Reshaping a nanobody against a UPF0033 domain-containing protein

The surface this nanobody covered in the models was mostly helical, with a short loop at one edge. It offered a largely nonpolar patch next to a stretch of polar, charged and aromatic side chains, and it belonged to a UPF0033 domain-containing protein from the Terrabacteria group. All the structures and binding outcomes here came from computation, with nothing measured at the bench.

The target sequence: MTTVDAKGYSCPEPVIMLRKAMMAKDNEYTVLVDNTASRENVTRYAEHQGYTVSVSEADGVYTLICRK

The starting nanobody: QVQLQESGGGLVAAGGSLRLSCAASGNISSIEATGWYRQAPGKERELVASIFRSGFLMYADSVKGRFTISRDNAKNTVYLAMASLKPEDTAVYYCAAGSPFFFLYDSDDRDSFAYWGQGTQVTVSS

Backbone model:
């Protein structure tokens, strides 16, 4: 399990960070983002790569769990 | 709908410099990223540099350290400053502007789009 902490970043950086982590080809990634644009962009990228994404939110931080 | 107008191309000796401009007009609020592509005769079009709304920059490895992309928001214009030009930089340079996905990965995505300029020729003589 790899956690990608992308809080404080905006497009395109959260997607680039997840793309780099996915080079390890794990079956699960957790991504933290703090804005809705990053949530949407990371979700779309992860789904494009074949992952299913579960999203939870607390205090303005979105936790995206990406699983194959 | 967005119109993009490139300018600044031309003939330059190797080692020289040029600055390309891409002026955007129309419904530009939908533009989240702008970039430059180039296509040399007989080659596939390649991404050279891009700038995102956040200010994040990307460059192809072949131009890092020689090319600089920048933006003037007051003029809705993106620039490509090209220095230390080499004959292999000879190509038609195209401005593209659109969704960030177009510049990051699959252009077939339903939210992936770009508007294109008509191109400007850059020729670097040896």
């Amino acid at each position: 399990m790899t956690t990608v902490d992308a809080k404080g970043y905006s497009c395109p950086e959260p997607v680039i960070m997840l793309r780099k982590a996915m080079m390890a080809k794990d079956n699960e990634y957790t991504v933290l983002v703090d804005n809705t644009a990053s949530r949407e962009n990371v979700t779309r990228y992860a789904e494009h790569q074949g992952y299913t994404v579960s999203v939870s939110e607390a205090d303005g931080v979105y936790t995206l769990i990406c699983r194959k | 709908q967005v119109q993009l107008q490139e300018s600044g191309g031309g003939l330059v000796a190797a080692g020289g410099s040029l600055r390309l401009s891409c002026a955007a007009s129309g419904n530009i609020s939908s533009i989240e990223a702008t970039g430059w592509y180039r296509q040399a005769p007989g080659k596939e079009r390649e991404l050279v540099a891009s700038i995102f709304r956040s200010g994040f920059l990307m460059y192809a490895d072949s131009v890092k350290g020689r090319f600089t992309i920048s933006r003037d928001n007051a003029k809705n214009t993106v620039y490509l400053a090209m220095a230390s030009l080499k004959p292999e930089d000879t190509a038609v340079y195209y401005c593209a502007a659109g969704s960030p996905f177009f510049f990051l990965y699959d252009s077939d995505d339903r939210d992936s789009f770009a508007y294109w300029g008509q191109g400007t020729q850059v020729t670097v003589s040896s």

Numbering runs sequentially along each chain, without an antibody scheme. At the outset, the binder's CDR2 met target Cys11, Pro12, Glu13 and Ile16, while CDR3 reached from that patch across to target Arg44, Tyr45 and His48. Each variant was built on the best design so far, which we'll call the working design, and every mutation was in the binder.

1. Against the working design, the Asp108Pro variant roughly tied on predicted affinity. Neither side chain at this CDR3 position kept in touch with the target. Elsewhere, binder Phe101 picked up target Val15, and binder Asp111 lost its salt bridge to target Arg44. The mutation was not kept.

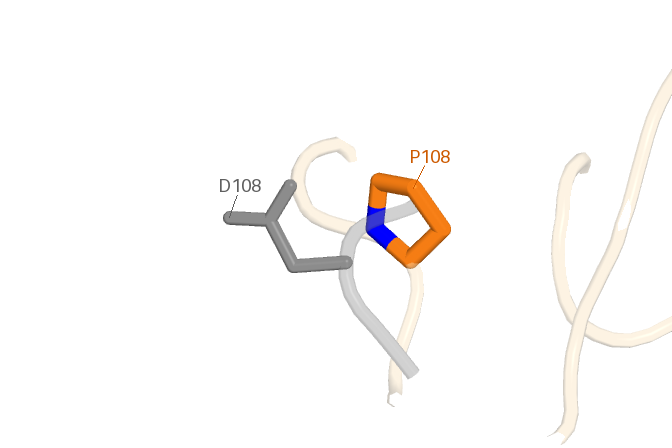
Asp108Pro, with no target residue near enough to draw; close-ups show the old side chain in gray, the new in orange and target residues in blue. Dashes in these pictures mark polar contacts in a single prediction; a bond that most other predictions lack is treated as absent in the text.

2. The Ser54Trp variant was predicted to engage the target less strongly than the working design did. In CDR2, the serine had hydrogen-bonded to the backbone of target Cys11, and with tryptophan the complex could not be modelled reliably. A bulky ring probably suited this close approach less well than a small hydroxyl, and the serine stayed.

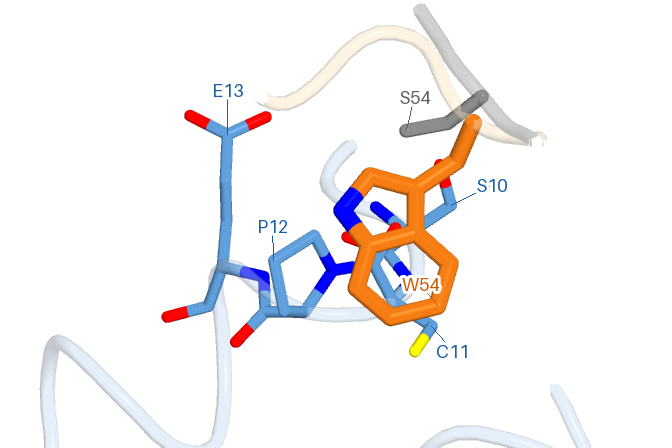
Ser54Trp laid onto the earlier pose, beside target Ser10, Cys11, Pro12 and Glu13.

3. Judged against the working design, Phe101Leu, Tyr105Leu and Ser107Asp together conferred improved predicted binding. All three sat in CDR3. Phe101 had rested against target Asn41 and Arg44, whereas the leucine met target Val15, Arg44 and Tyr45. Leu105 kept the tyrosine's contacts with target Tyr45 and His48, and Asp107 hydrogen-bonded to that histidine, where serine had made no lasting contact. Binder Phe113 also reached target Arg44 as binder Asp111 let go of it. Better nonpolar fit and the new hydrogen bond may both have helped, but no single mutation could take the credit. This became the working design.

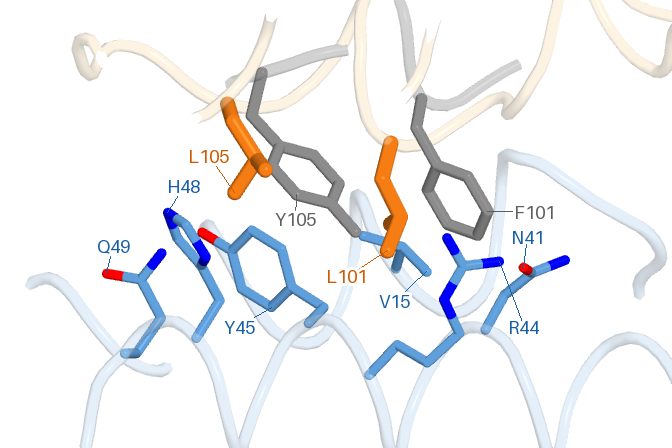
Phe101Leu and Tyr105Leu, near target Val15, Asn41, Arg44, Tyr45 and His48.

4. The variant combining Phe56Tyr, Asp107Ser and Phe113Pro lost to the working design on predicted affinity. It added a hydroxyl to the CDR2 ring covering target Pro12, Glu13 and Ile16, removed the aspartate bonded to target His48, and replaced the ring against target Arg44. No trustworthy model emerged to separate these effects, and all three were dropped.

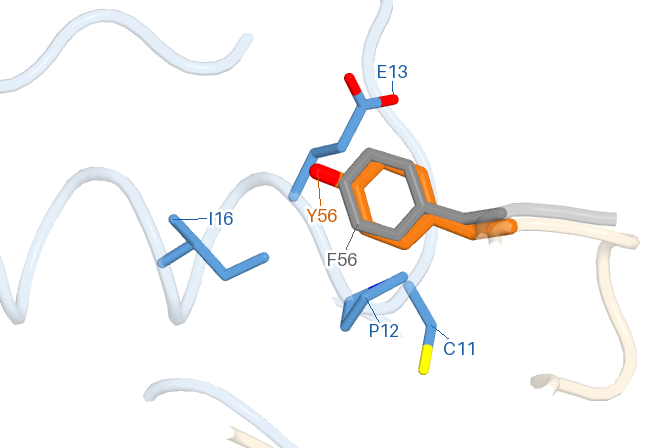
Phe56Tyr, with target Cys11, Pro12, Glu13 and Ile16.

5. With Phe52Leu, Ser99Thr and Leu104Val, the binder was expected to engage the target far less strongly than the working design did. Phe52 in CDR2 had lain against target Pro12, and Ser99 in CDR3 had only grazed target Arg44. Leu104 had covered target Pro12, Val15 and Ile16, with its backbone hydrogen-bonded to target Arg19. The variant's position on the target was uncertain, but shrinking two side chains on the same nonpolar patch was a plausible cause. None was retained.

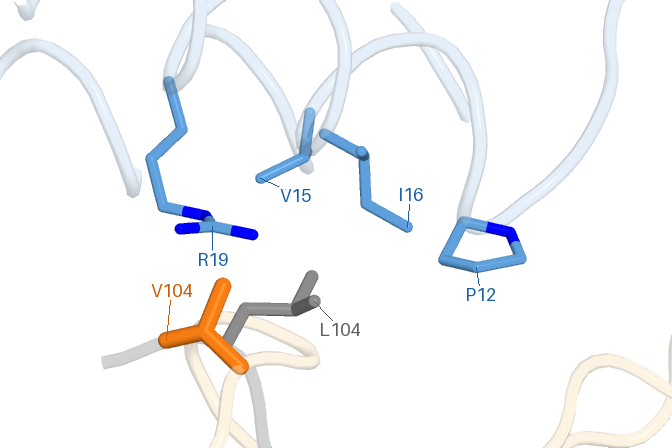
Leu104Val, facing target Pro12, Val15, Ile16 and Arg19.

6. Judged against the working design, Leu101Glu conferred sharply diminished binding in the prediction. The leucine had nestled among target Val15, Arg44 and Tyr45, and the glutamate gave no dependable complex. An acid might seem a natural partner for arginine, but this spot apparently called for nonpolar contact, and burying a charge is costly. Leucine stayed.

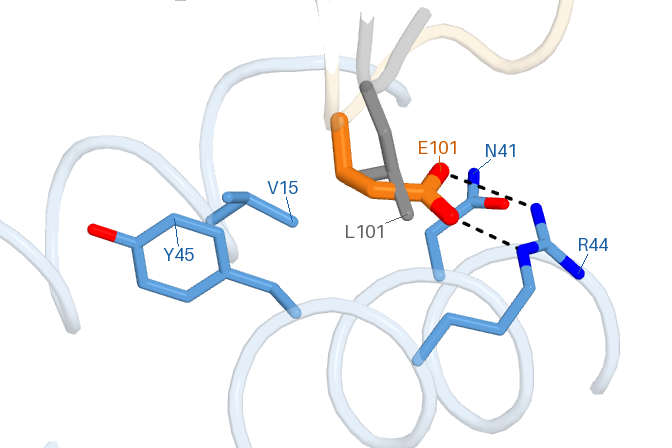
Leu101Glu, among target Val15, Asn41, Arg44 and Tyr45.

7. Against the working design, the Pro100Val variant won on predicted affinity. This CDR3 proline had touched target Cys11, while the valine lay against target Pro12 and Asn41. Binder Phe113 lost its contact with target Arg44 along the way. The branched side chain may have filled the space better, or removing proline may have let the loop settle. Val100 was carried forward.

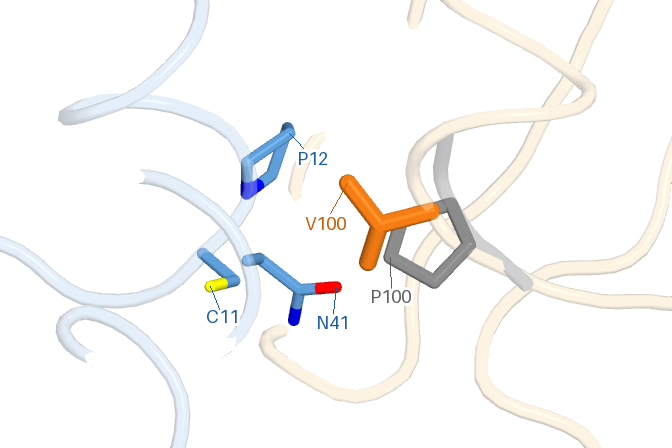
Pro100Val, with target Cys11, Pro12 and Asn41.

8. The Asp109Pro variant was predicted to engage the target far more strongly than the working design did. This CDR3 aspartate had formed a salt bridge with target Arg44 in the starting design, but by now it merely brushed target His48. Proline sat properly against that histidine. One contact seemed little for so large a gain, so proline may also have stiffened the loop in a useful shape. It joined the working design.

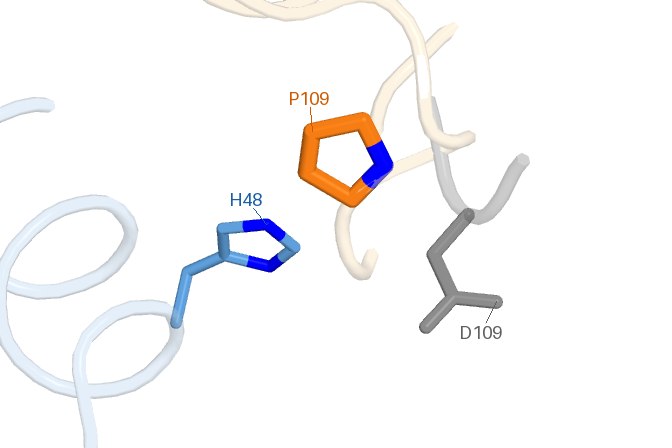
Asp109Pro near target His48, with the old binder laid onto the new pose.

9. Judged against the updated working design, Asp108Pro conferred essentially no change in predicted binding. The aspartate had stayed clear of the target, and proline only skimmed target His48. Binder Asp107 now bonded to that histidine through its backbone instead of its side chain, binder Leu105 lost touch with it, and binder Leu101 gained target Val15. These shifts apparently balanced out, and Asp108 remained.

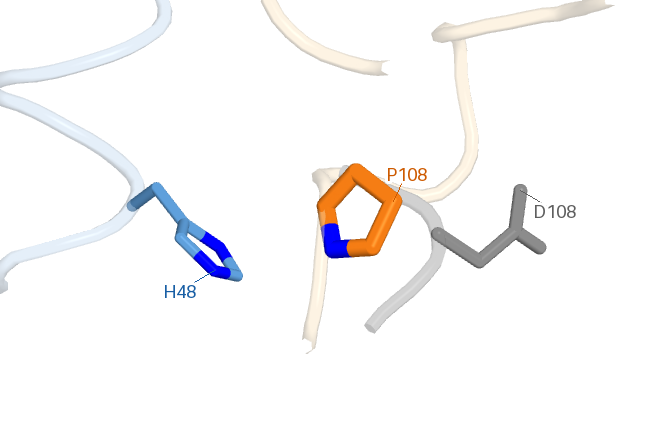
Asp108Pro, beside target His48.

10. The variant carrying Phe56Tyr, Leu101Asn and Arg110Ile lost heavily to the working design on predicted affinity. Tyr56 preserved the contacts with target Pro12, Glu13 and Ile16. Asn101, though, made only glancing contact where leucine had pressed against target Arg44 and Tyr45, and Ile110 in CDR3 gave up the arginine's salt bridge to target Glu47. Binder Val100 also slipped off target Cys11. The contacts cast suspicion on positions 101 and 110, and the set was discarded.

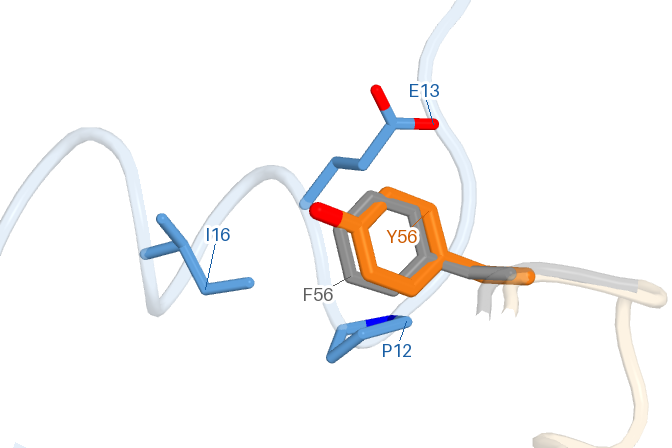
Phe56Tyr, over target Pro12, Glu13 and Ile16.

11. Carrying Phe56Tyr alone, the binder was expected to engage the target about as strongly as the working design did. Both rings covered target Pro12, Glu13 and Ile16, so the hydroxyl seemed to be tolerated. That suggested the losses in variants 4 and 10 came from the accompanying mutations. Phenylalanine was retained.

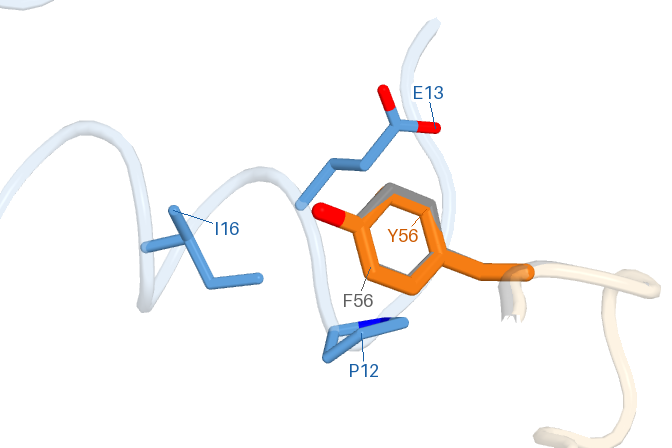
Phe56Tyr as a single mutation, with target Pro12, Glu13 and Ile16.

12. Judged against the working design, Thr34Met left predicted binding about the same. Neither residue at this CDR1 position made a persistent contact with the target, so the longer side chain presumably had nothing to add. It was not adopted.

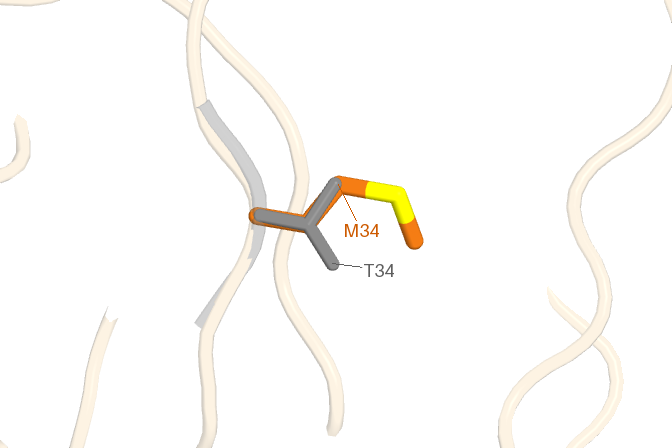
Thr34Met, with no target residue close enough to be drawn.

13. Against the working design, the Asp111Gln variant lost on predicted affinity. This CDR3 aspartate was by now back against target Arg44, and glutamine made no sustained contact. A short, negatively charged side chain probably suited the arginine's neighborhood better, even without a salt bridge. Asp111 stayed.

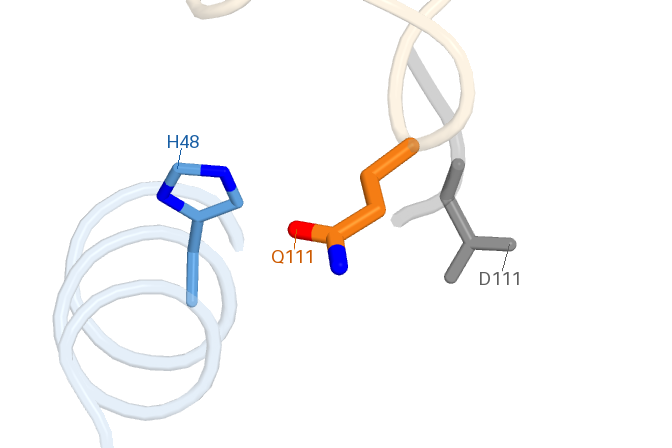
Asp111Gln near target His48, with the old binder laid onto the new pose.

14. The Phe52Tyr variant was predicted to engage the target far less strongly than the working design did. The ring still met target Pro12, and binder Leu101 gained target Val15. However, binder Glu32 lost its hydrogen bond to target Asn41, binder Leu104 left target Pro12, and binder Pro109 left target His48. The hydroxyl may have been hard to accommodate here, disturbing the fit across the interface. The mutation was set aside.

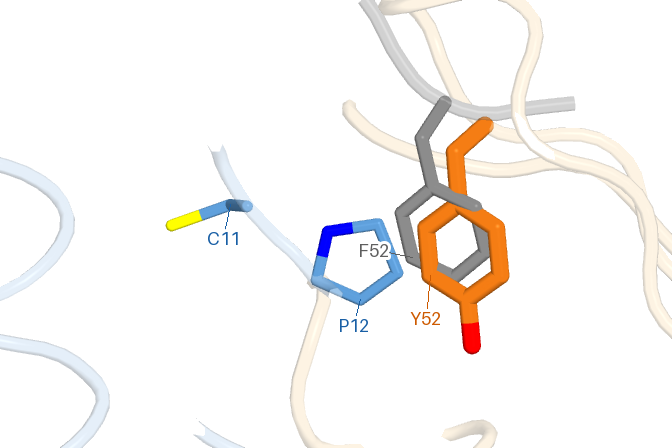
Phe52Tyr, next to target Cys11 and Pro12.

15. Judged against the working design, Phe56Val conferred greatly diminished predicted binding. Valine reached target Pro12 and Glu13 but fell short of target Ile16, and binder Val100 lost target Cys11. Since tyrosine had been tolerated, the position seemed to need the breadth of an aromatic ring. Phe56 remained.

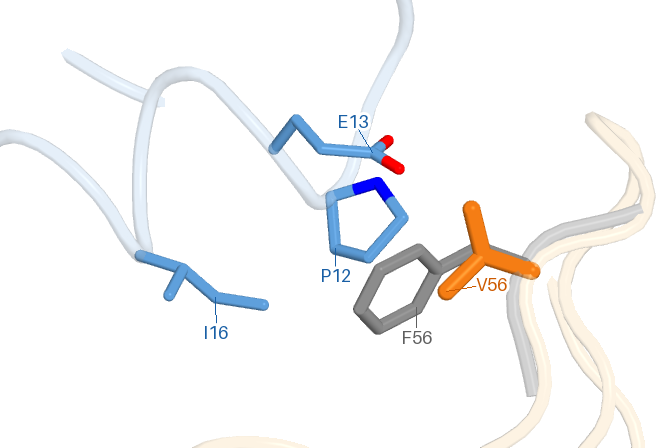
Phe56Val, with target Pro12, Glu13 and Ile16.

16. Against the working design, the Asp111Ile variant lost on predicted affinity. Isoleucine met target His48 instead of target Arg44. Binder Asp107 and Pro109 lost their hold on the histidine, although binder Asp108 gained a hydrogen bond to it and binder Leu101 reached target Val15. As with glutamine, removing the acid apparently cost the arginine contact, and the aspartate was kept.

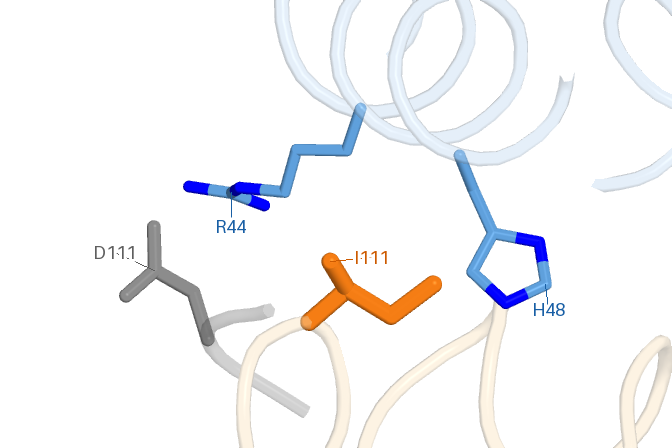
Asp111Ile, with target Arg44 and His48.

17. With Leu101Tyr, Leu104Met and Leu105Gly, the binder was expected to engage the target far less strongly than the working design did. Between them, these leucines had covered target Pro12, Val15, Ile16, Arg44, Tyr45 and His48. The variant brought in a larger ring, a more flexible side chain and a residue with no side chain at all. Without a credible model of the complex, the loss could not be apportioned, and all three leucines stayed.

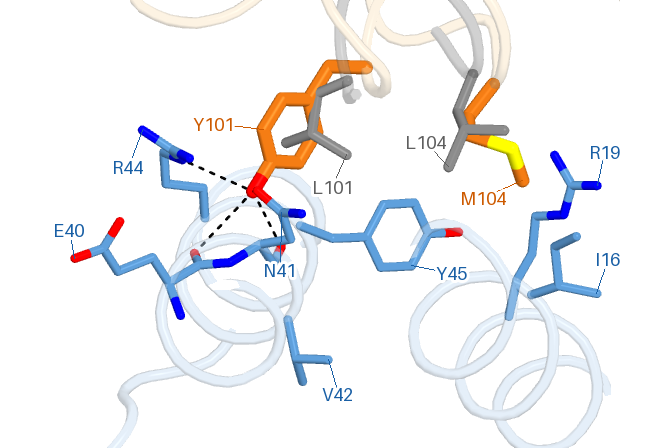
Leu101Tyr and Leu104Met, near target Ile16, Arg19, Asn41, Arg44 and Tyr45.

The best design overall was therefore variant 8, carrying Pro100Val, Phe101Leu, Tyr105Leu, Ser107Asp and Asp109Pro, all in CDR3. Its interface was modelled with confidence, and its predicted binding was far better than at the start.

The final sequence: QVQLQESGGGLVAAGGSLRLSCAASGNISSIEATGWYRQAPGKERELVASIFRSGFLMYADSVKGRFTISRDNAKNTVYLAMASLKPEDTAVYYCAAGSVLFFLLDDDPRDSFAYWGQGTQVTVSS

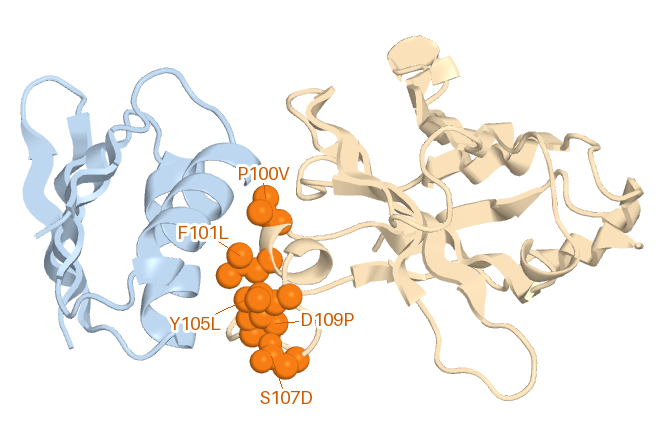
The whole final complex, with the target in pale blue, the binder in pale orange and the side chains that differ from the start as orange spheres.

So what did this target want from a binder? Over the patch around target Cys11, Pro12, Val15 and Ile16, the predictions favored close nonpolar cover: phenylalanine at binder position 52, an aromatic ring at 56, valine at 100 and leucine at 104, with a small serine at 54 bonding to the target's backbone. Along target Arg44, Tyr45 and His48, they favored binder leucines at 101 and 105, proline at 109 and aspartates at 107 and 111. Binder Glu32 and Arg110 supplied polar partners for target Asn41 and Glu47, although positions 32, 104, 105, 107 and 110 were never varied alone.

Binder positions 34 and 108 seemed indifferent to the substitutions tried. What the predictions advised against was a bulky residue at 54, an added hydroxyl at 52, a small side chain at 56, a neutral replacement at 111, and a charged, or probably any polar, side chain at 101.